# Antibody recognition of a Mos1 transposase HTH domain

The target is a Mos1 transposase HTH domain-containing protein from Endopterygota: MDKNVEQRHCLKFCVLSEISCAEARKMLQKAYGPATISKTRAYEWYKAFKDGREIVDDLHRSGLN

The starting binder is an antibody Fv: VH: EVQLVQSGAEVKKPGASVKVSCKASGYTYTEYFTHWVRQAPGQGLEWIGGILLGFGKIVYRRKFQGRVTMTADTSTSTVYMELSSLRSEDTAVYYCARGDTVRGIDVWGQGTLVTVSS VL: DVQVTQSPSSLSASVGDRVTITCRSSQSVDDDDDYYTISWYLHKPGKAPQLLIYEESNRFSGVPDRFSGSGSGTDFTLTISSLQPEDFATYYCMQQGSFTATFGQGTKVEIK

This is the structural model for those sequences.
Amino acid sequence: MDKNVEQRHCLKFCVLSEISCAEARKMLQKAYGPATISKTRAYEWYKAFKDGREIVDDLHRSGLN
Amino acid sequence: EVQLVQSGAEVKKPGASVKVSCKASGYTYTEYFTHWVRQAPGQGLEWIGGILLGFGKIVYRRKFQGRVTMTADTSTSTVYMELSSLRSEDTAVYYCARGDTVRGIDVWGQGTLVTVSS
Amino acid sequence: DVQVTQSPSSLSASVGDRVTITCRSSQSVDDDDDYYTISWYLHKPGKAPQLLIYEESNRFSGVPDRFSGSGSGTDFTLTISSLQPEDFATYYCMQQGSFTATFGQGTKVEIK
Repeated sequence: MDKNVEQRHCLKFCVLSEISCAEARKMLQKAYGPATISKTRAYEWYKAFKDGREIVDDLHRSGLN
Repeated sequence: EVQLVQSGAEVKKPGASVKVSCKASGYTYTEYFTHWVRQAPGQGLEWIGGILLGFGKIVYRRKFQGRVTMTADTSTSTVYMELSSLRSEDTAVYYCARGDTVRGIDVWGQGTLVTVSS
Repeated sequence: DVQVTQSPSSLSASVGDRVTITCRSSQSVDDDDDYYTISWYLHKPGKAPQLLIYEESNRFSGVPDRFSGSGSGTDFTLTISSLQPEDFATYYCMQQGSFTATFGQGTKVEIK
């Protein structure tokens, strides 16, 4: 599994478990080191999952032609 | 070099539509939020909405919901904003701009003047 | 919608003056349902806006150190320690989350 997709699953789990994105990022940094998802991407995914997104893969054409 | 280059000025009649293009270069534009912001004469900056292509997210400010459509052409790295049912108060300079949640809006296009007059 | 209010709406100043502009947001940067930030922009007629400050207090690359940002919660300040001729412009704060953005109404800094 792609390390980025792994981290998105972890963020989704943290949303469902009511673990803050700040705490989730600390855990991700410990687990993934240099491969850790960026701060911007982590908060974007966390917010999207919190708002009801289920899909963890990129949707570069969603809502686009 | 990171750049956003917009299409040229437009003159439109009330009730028409306008489609402004914004070509990104020098970066992976699908990985950044592309904002659309306008400024009417004598007014402040007004956020219209934006698109994060790699994420598949499009957001419109409620005021523009139903009149604005944002699209992209990945083969040309170009984002479009179409505003329909134009009114005279839509006369403004329209900017596309790149940003992210952490660093704000760091690169702006040159602006596109849209004039709506009868 | 998030409300963002700047104060003052305009001010007159001389070269060398210390200028302070405030920004109040209805959305606290301390809320944990998203990552909320405040950024500051300079805008001159006929030019695109320019980023000055991001994440409340970080100076963007190439911005002179006479520009500083501070604040927390809902209240933020842009300070220009010694106003220069090129600093006469309109200044905007912007509150953003991951998928939202709101500009303040702007503060016009005019030559006295």

Numbering is sequential along each chain. H: and L: mark heavy- and light-chain residues, and target residues carry no prefix.

The site combines a helical surface, bearing Lys39, Tyr43, Glu44, Trp45 and Lys47, with the loop that follows. Initially, CDR-H2 reaches both parts, while CDR-H3 and the light chain meet the helical surface.

All structures and binding effects are computed, not measured. Each design is compared with the template, the best design so far.

## 1. H:G54E + L:S98V

Predicted affinity increases, and this design becomes the template. H:Gly54 made a backbone hydrogen bond with Leu59; H:Glu54 instead forms a salt bridge with Arg41, although near the like-charged Asp58. L:Val98 adds Tyr43 to the serine's contacts with Glu44 and Lys47. The binder shifts, pairing H:Lys57 with Asp51 and H:Thr101 with Glu44. Either change could be responsible.

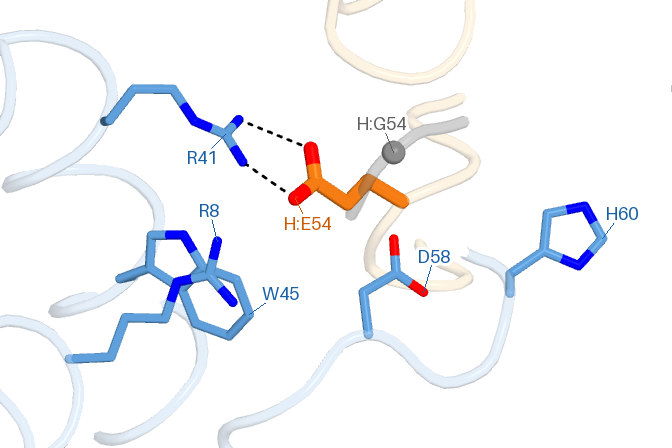
H:G54E near Arg41 and Asp58, with the old side chain gray, the new one orange and target residues blue. Here and below, any dashes link polar atoms that lie close in one sampled model; the text goes by what most predictions agree on, which may be fewer bonds.

## 2. H:E54Q + H:D100L

Predicted binding is weaker. H:Gln54 exchanges the salt bridge for hydrogen bonds to Arg41, Asp58 and the Leu59 backbone. H:Leu100 loses the aspartate's hydrogen bond to Thr40 and finds no lasting partner. The missing charge at H:54 is a plausible cause, though the changes are not separated.

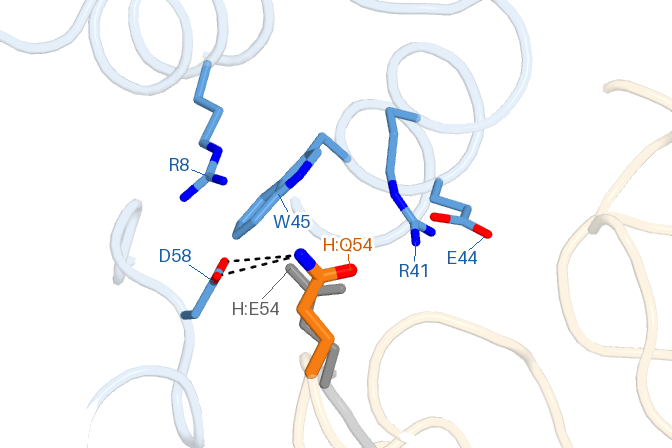
H:E54Q with Arg41 and Asp58.

## 3. H:F55V + H:D100Q

The pair is predicted to be advantageous and is carried forward. H:Val55 retains the phenylalanine's contacts with Trp45 and Ala48, gives up Arg41 and Glu44, and makes a backbone hydrogen bond to Arg53. H:Leu52 now rests against Glu44, suggesting that a smaller neighbour lets CDR-H2 settle differently. H:Gln100 only grazes Thr40, so the aspartate's hydrogen bond appears dispensable.

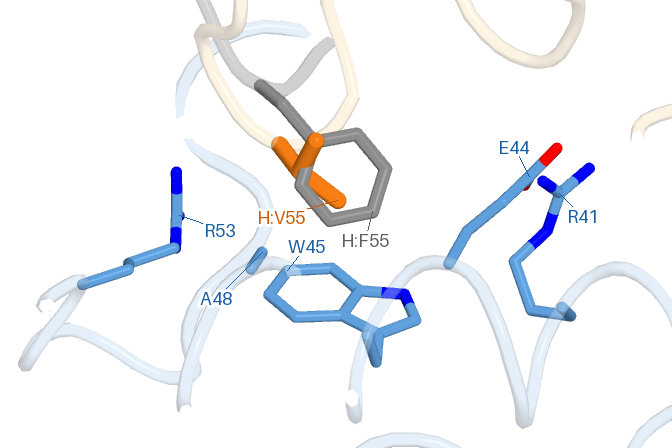
H:F55V with Trp45, Ala48 and Arg53.

## 4. H:L52R

This change is predicted to be severely damaging. Where leucine simply lay against Glu44, H:Arg52 adds a salt bridge, but also brings positive charge near Arg41. H:Glu31 loses its backbone hydrogen bond to Arg41, and H:Glu54 its packing against Arg41 and Trp45. In this template, the disturbance seems to outweigh the new ion pair.

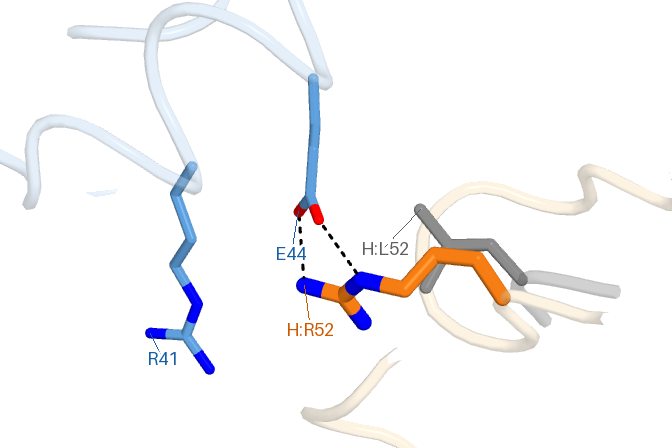
H:L52R with Arg41 and Glu44.

## 5. H:V55A + L:F99V

The design comes out far behind in the prediction. In the template, H:Val55 touches Trp45 and Ala48, while L:Phe99 covers Glu44, Lys47 and Ala48. Both replacements remove nonpolar surface, which may loosen the hold on the helix, but the variant cannot be placed reliably, so its contacts are unknown.

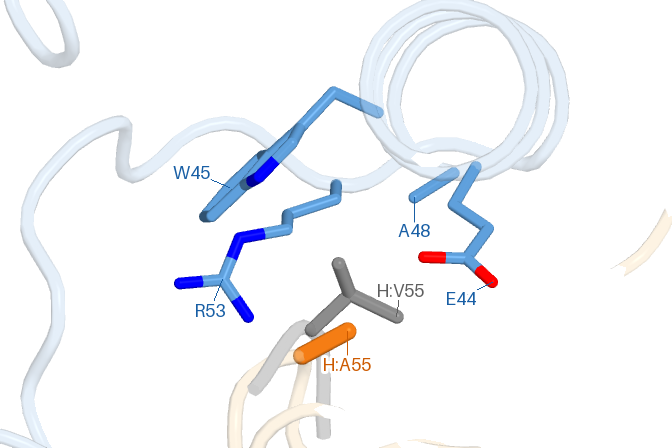
H:V55A laid onto the template's pose, with Trp45, Ala48 and Arg53.

## 6. H:E54M + L:F99H

Predicted affinity decreases sharply. Methionine cannot reproduce the salt bridges that H:Glu54 makes with Arg8 and Arg41 in this template, and histidine offers the helix a smaller, more polar ring than L:Phe99. Either loss could matter; no dependable bound structure emerges to distinguish them.

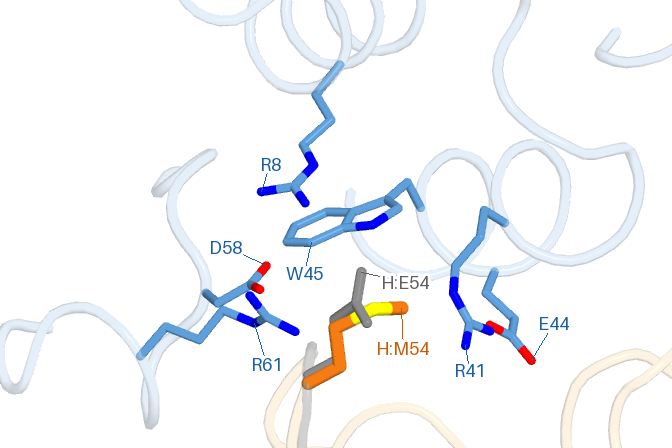
H:E54M with Arg8, Arg41 and Trp45.

## 7. H:L52Y + L:F99Y

The predicted effect is strongly negative. H:Tyr52 keeps the leucine's contact with Glu44 and hydrogen-bonds to it and Arg41. L:Tyr99 bonds to the Glu44 backbone but leaves Ala48. Meanwhile, the contacts of H:Glu31 with Arg41 and H:Val102 with Lys39 disappear. The added hydrogen bonds may come at the expense of the surrounding fit.

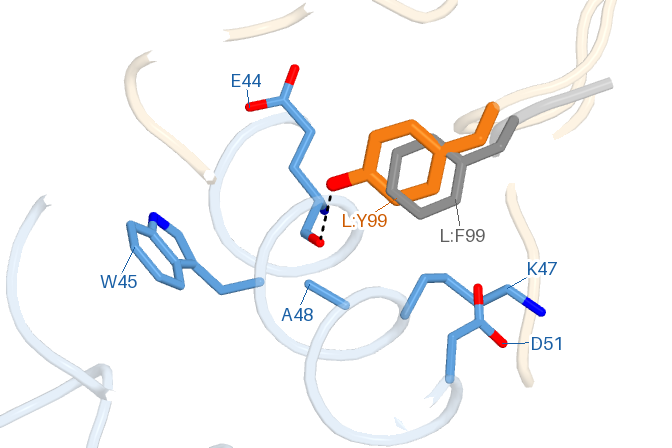
L:F99Y with Glu44, Lys47 and Ala48.

## 8. H:K57L

Predicted binding is much weaker. H:Lys57 forms a salt bridge with Asp51, which an uncharged leucine cannot supply. The variant has no trustworthy orientation on the target, but because this is the only change, the result suggests that the ion pair is an important anchor.

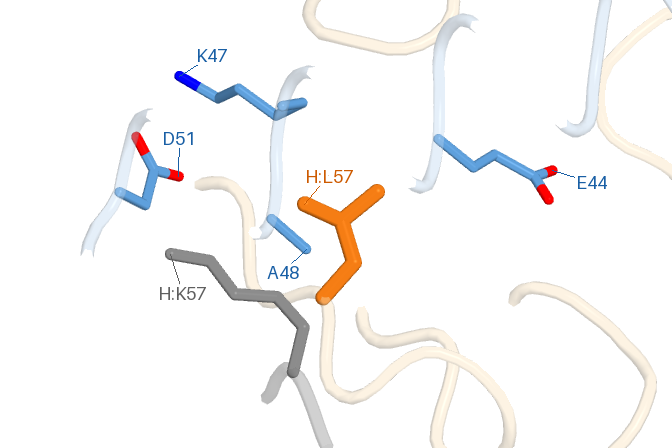
H:K57L with Ala48 and Asp51.

## 9. H:V55S + H:T101G

Together these changes are predicted to be highly damaging. Serine puts a small polar group where H:Val55 met Trp45 and Ala48, and glycine removes the side chain of H:Thr101, a residue that hydrogen-bonded to Glu44. Both losses are plausible causes, but the modelled complex is too uncertain to interpret.

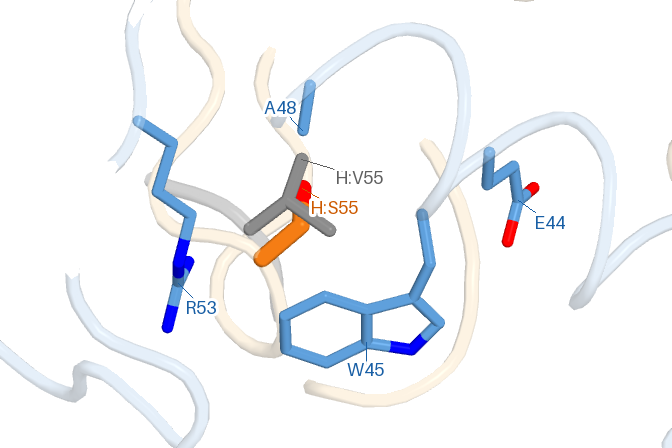
H:V55S with Glu44, Trp45 and Ala48.

## 10. H:E54D

The design comes out ahead in the prediction and becomes the template. Shorter by one methylene, H:Asp54 keeps the Arg41 salt bridge but gives up Arg8 and Trp45. It remains near the negative Asp58 and now touches it. These contacts do not readily explain the gain, although a less flexible side chain may be easier to hold in place.

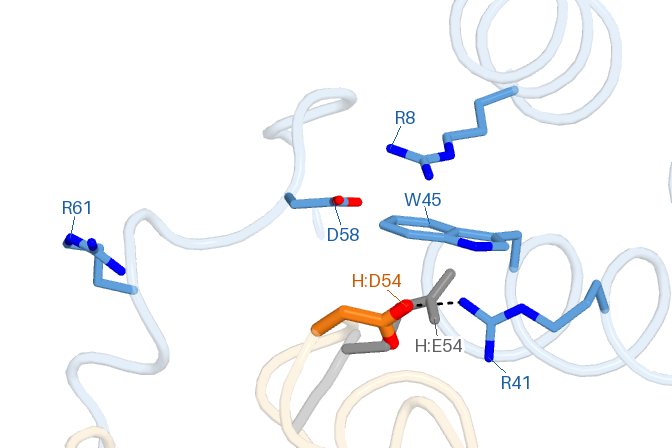
H:E54D with Arg8, Arg41 and Asp58.

## 11. H:L52R + H:V55F

The pair is predicted to be tolerated, with binding about unchanged, and the template stays. H:Arg52 replaces the leucine's packing with a salt bridge to Glu44, again close to Arg41. H:Phe55 covers Glu44 and Ala48 as well as Trp45, which the valine already touched. H:Asp54 loses its bridge to Arg41, so gains and losses may cancel.

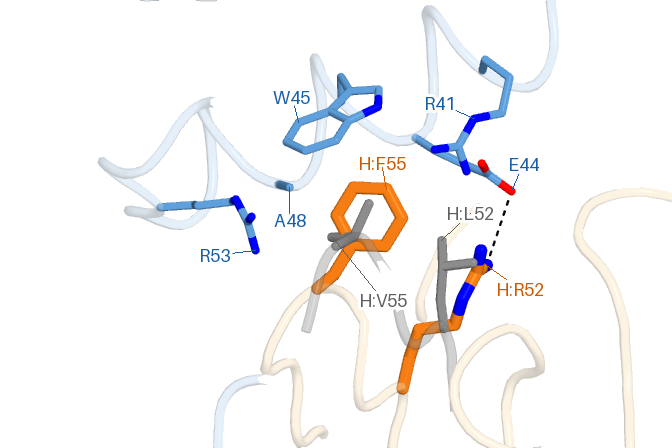
H:L52R + H:V55F with Arg41, Glu44 and Trp45.

## 12. H:D54E + L:V29S

Predicted affinity decreases greatly. H:Glu54 regains Arg8 and Trp45, reversing design 10, which probably accounts for part of the decline. Neither valine nor serine at L:29 holds a persistent contact with the target, so any contribution there is presumably indirect, perhaps through the shape of CDR-L1.

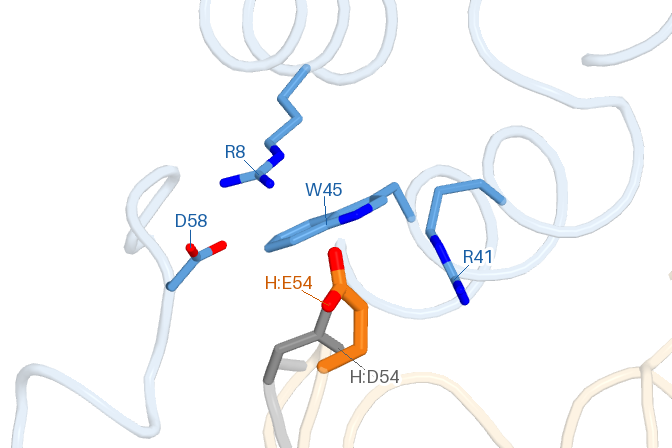
H:D54E with Arg8, Arg41 and Trp45.

## 13. H:D54Q + L:Y35Q

This combination falls far behind in the prediction. H:Gln54 touches Trp45, Asp58 and the Leu59 backbone but lacks the Arg41 salt bridge. L:Gln35 preserves the tyrosine's hydrogen bond to Lys39 and its contact with Tyr43, though without an aromatic ring. The lost charge echoes design 2, but the ring may matter too.

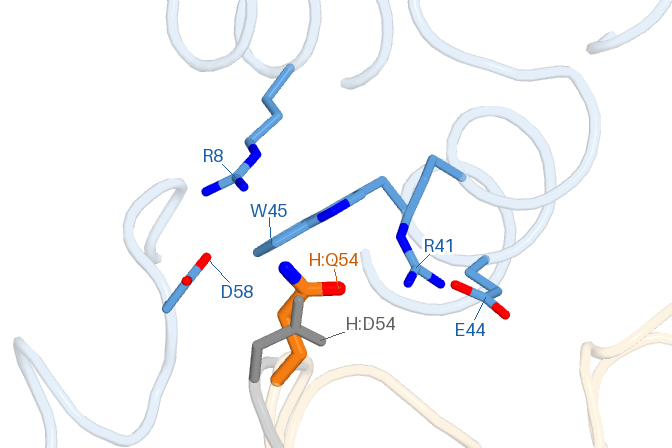
H:D54Q with Arg41, Trp45 and Asp58.

## 14. H:L52R

On the current template, the predicted effect is strongly negative. H:Arg52 again turns the leucine's contact with Glu44 into a salt bridge beside the like-charged Arg41, while H:Glu31 releases Arg41 and H:Val102 releases Lys39. Comparison with design 11 suggests that this arginine is accommodated alongside H:Phe55 but not H:Val55.

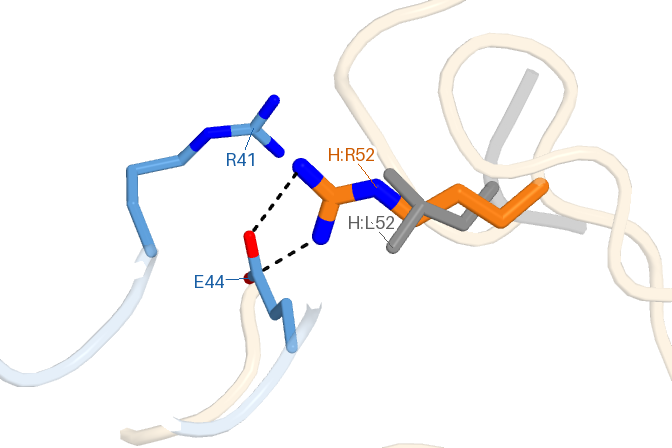
H:L52R beside Arg41 and Glu44.

## 15. H:V55F

Predicted binding is far weaker. H:Phe55 keeps the valine's contacts with Trp45 and Arg53 and adds Glu44 and Ala48, so the contacts leave the loss unexplained. Each half of design 11 is thus unfavorable alone although the pair is neutral, implying that H:52 and H:55 are coupled, perhaps through their shared neighbour Glu44.

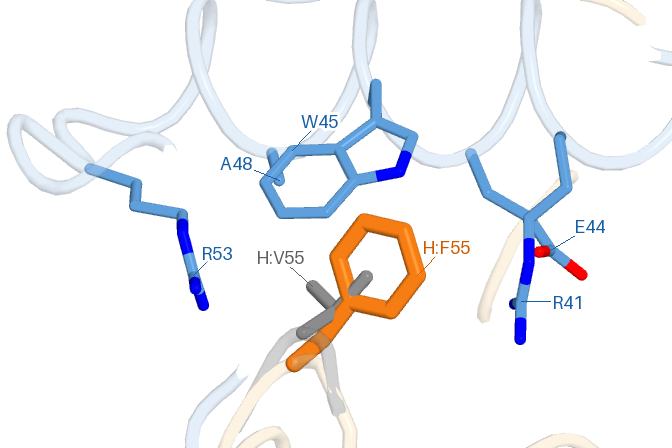
H:V55F with Glu44, Trp45 and Ala48.

## What the target asks of a binder

Design 10 is the best overall, carrying H:G54D + H:F55V + H:D100Q + L:S98V. Its predicted binding is far stronger than that of the start, and its interface is modelled with moderate confidence.

Its sequence is: VH: EVQLVQSGAEVKKPGASVKVSCKASGYTYTEYFTHWVRQAPGQGLEWIGGILLDVGKIVYRRKFQGRVTMTADTSTSTVYMELSSLRSEDTAVYYCARGQTVRGIDVWGQGTLVTVSS VL: DVQVTQSPSSLSASVGDRVTITCRSSQSVDDDDDYYTISWYLHKPGKAPQLLIYEESNRFSGVPDRFSGSGSGTDFTLTISSLQPEDFATYYCMQQGVFTATFGQGTKVEIK

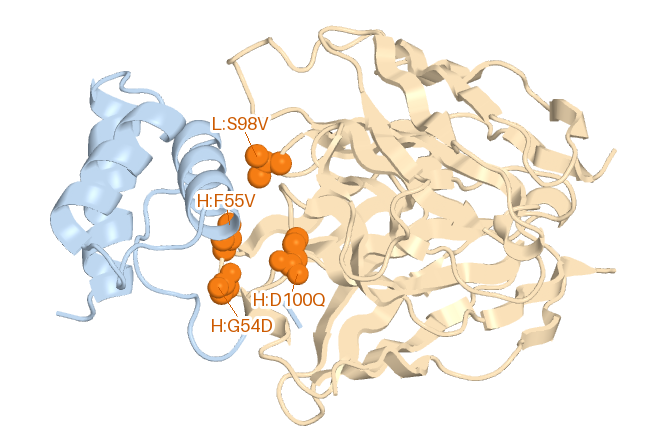
The whole final complex, with the target pale blue, the binder pale orange and side chains that differ from the start as orange spheres.

The predictions favor complementary charges in CDR-H2: an acid at H:54 facing Arg41, with aspartate ahead of glutamate, and lysine at H:57 facing Asp51. Nearby they favor aliphatic side chains, with H:Leu52 against Glu44 and H:Val55 against Trp45.

The preferred design also covers the helix with nonpolar L:Val98 and L:Phe99, offers Glu44 a hydrogen bond from H:Thr101, and surrounds Lys39 with H:Val102, L:Tyr35 and L:Glu55. None of these is varied alone, so their individual importance is less certain.

The predictions argue against leucine at H:57, and against either H:Arg52 or H:Phe55 without the other. Designs that neutralize H:54, shrink H:55 below valine or replace L:Phe99 also fall behind, always with a second change present. On this surface, an extra hydrogen bond or salt bridge is a poor guide to predicted affinity unless the neighbouring contacts are considered with it.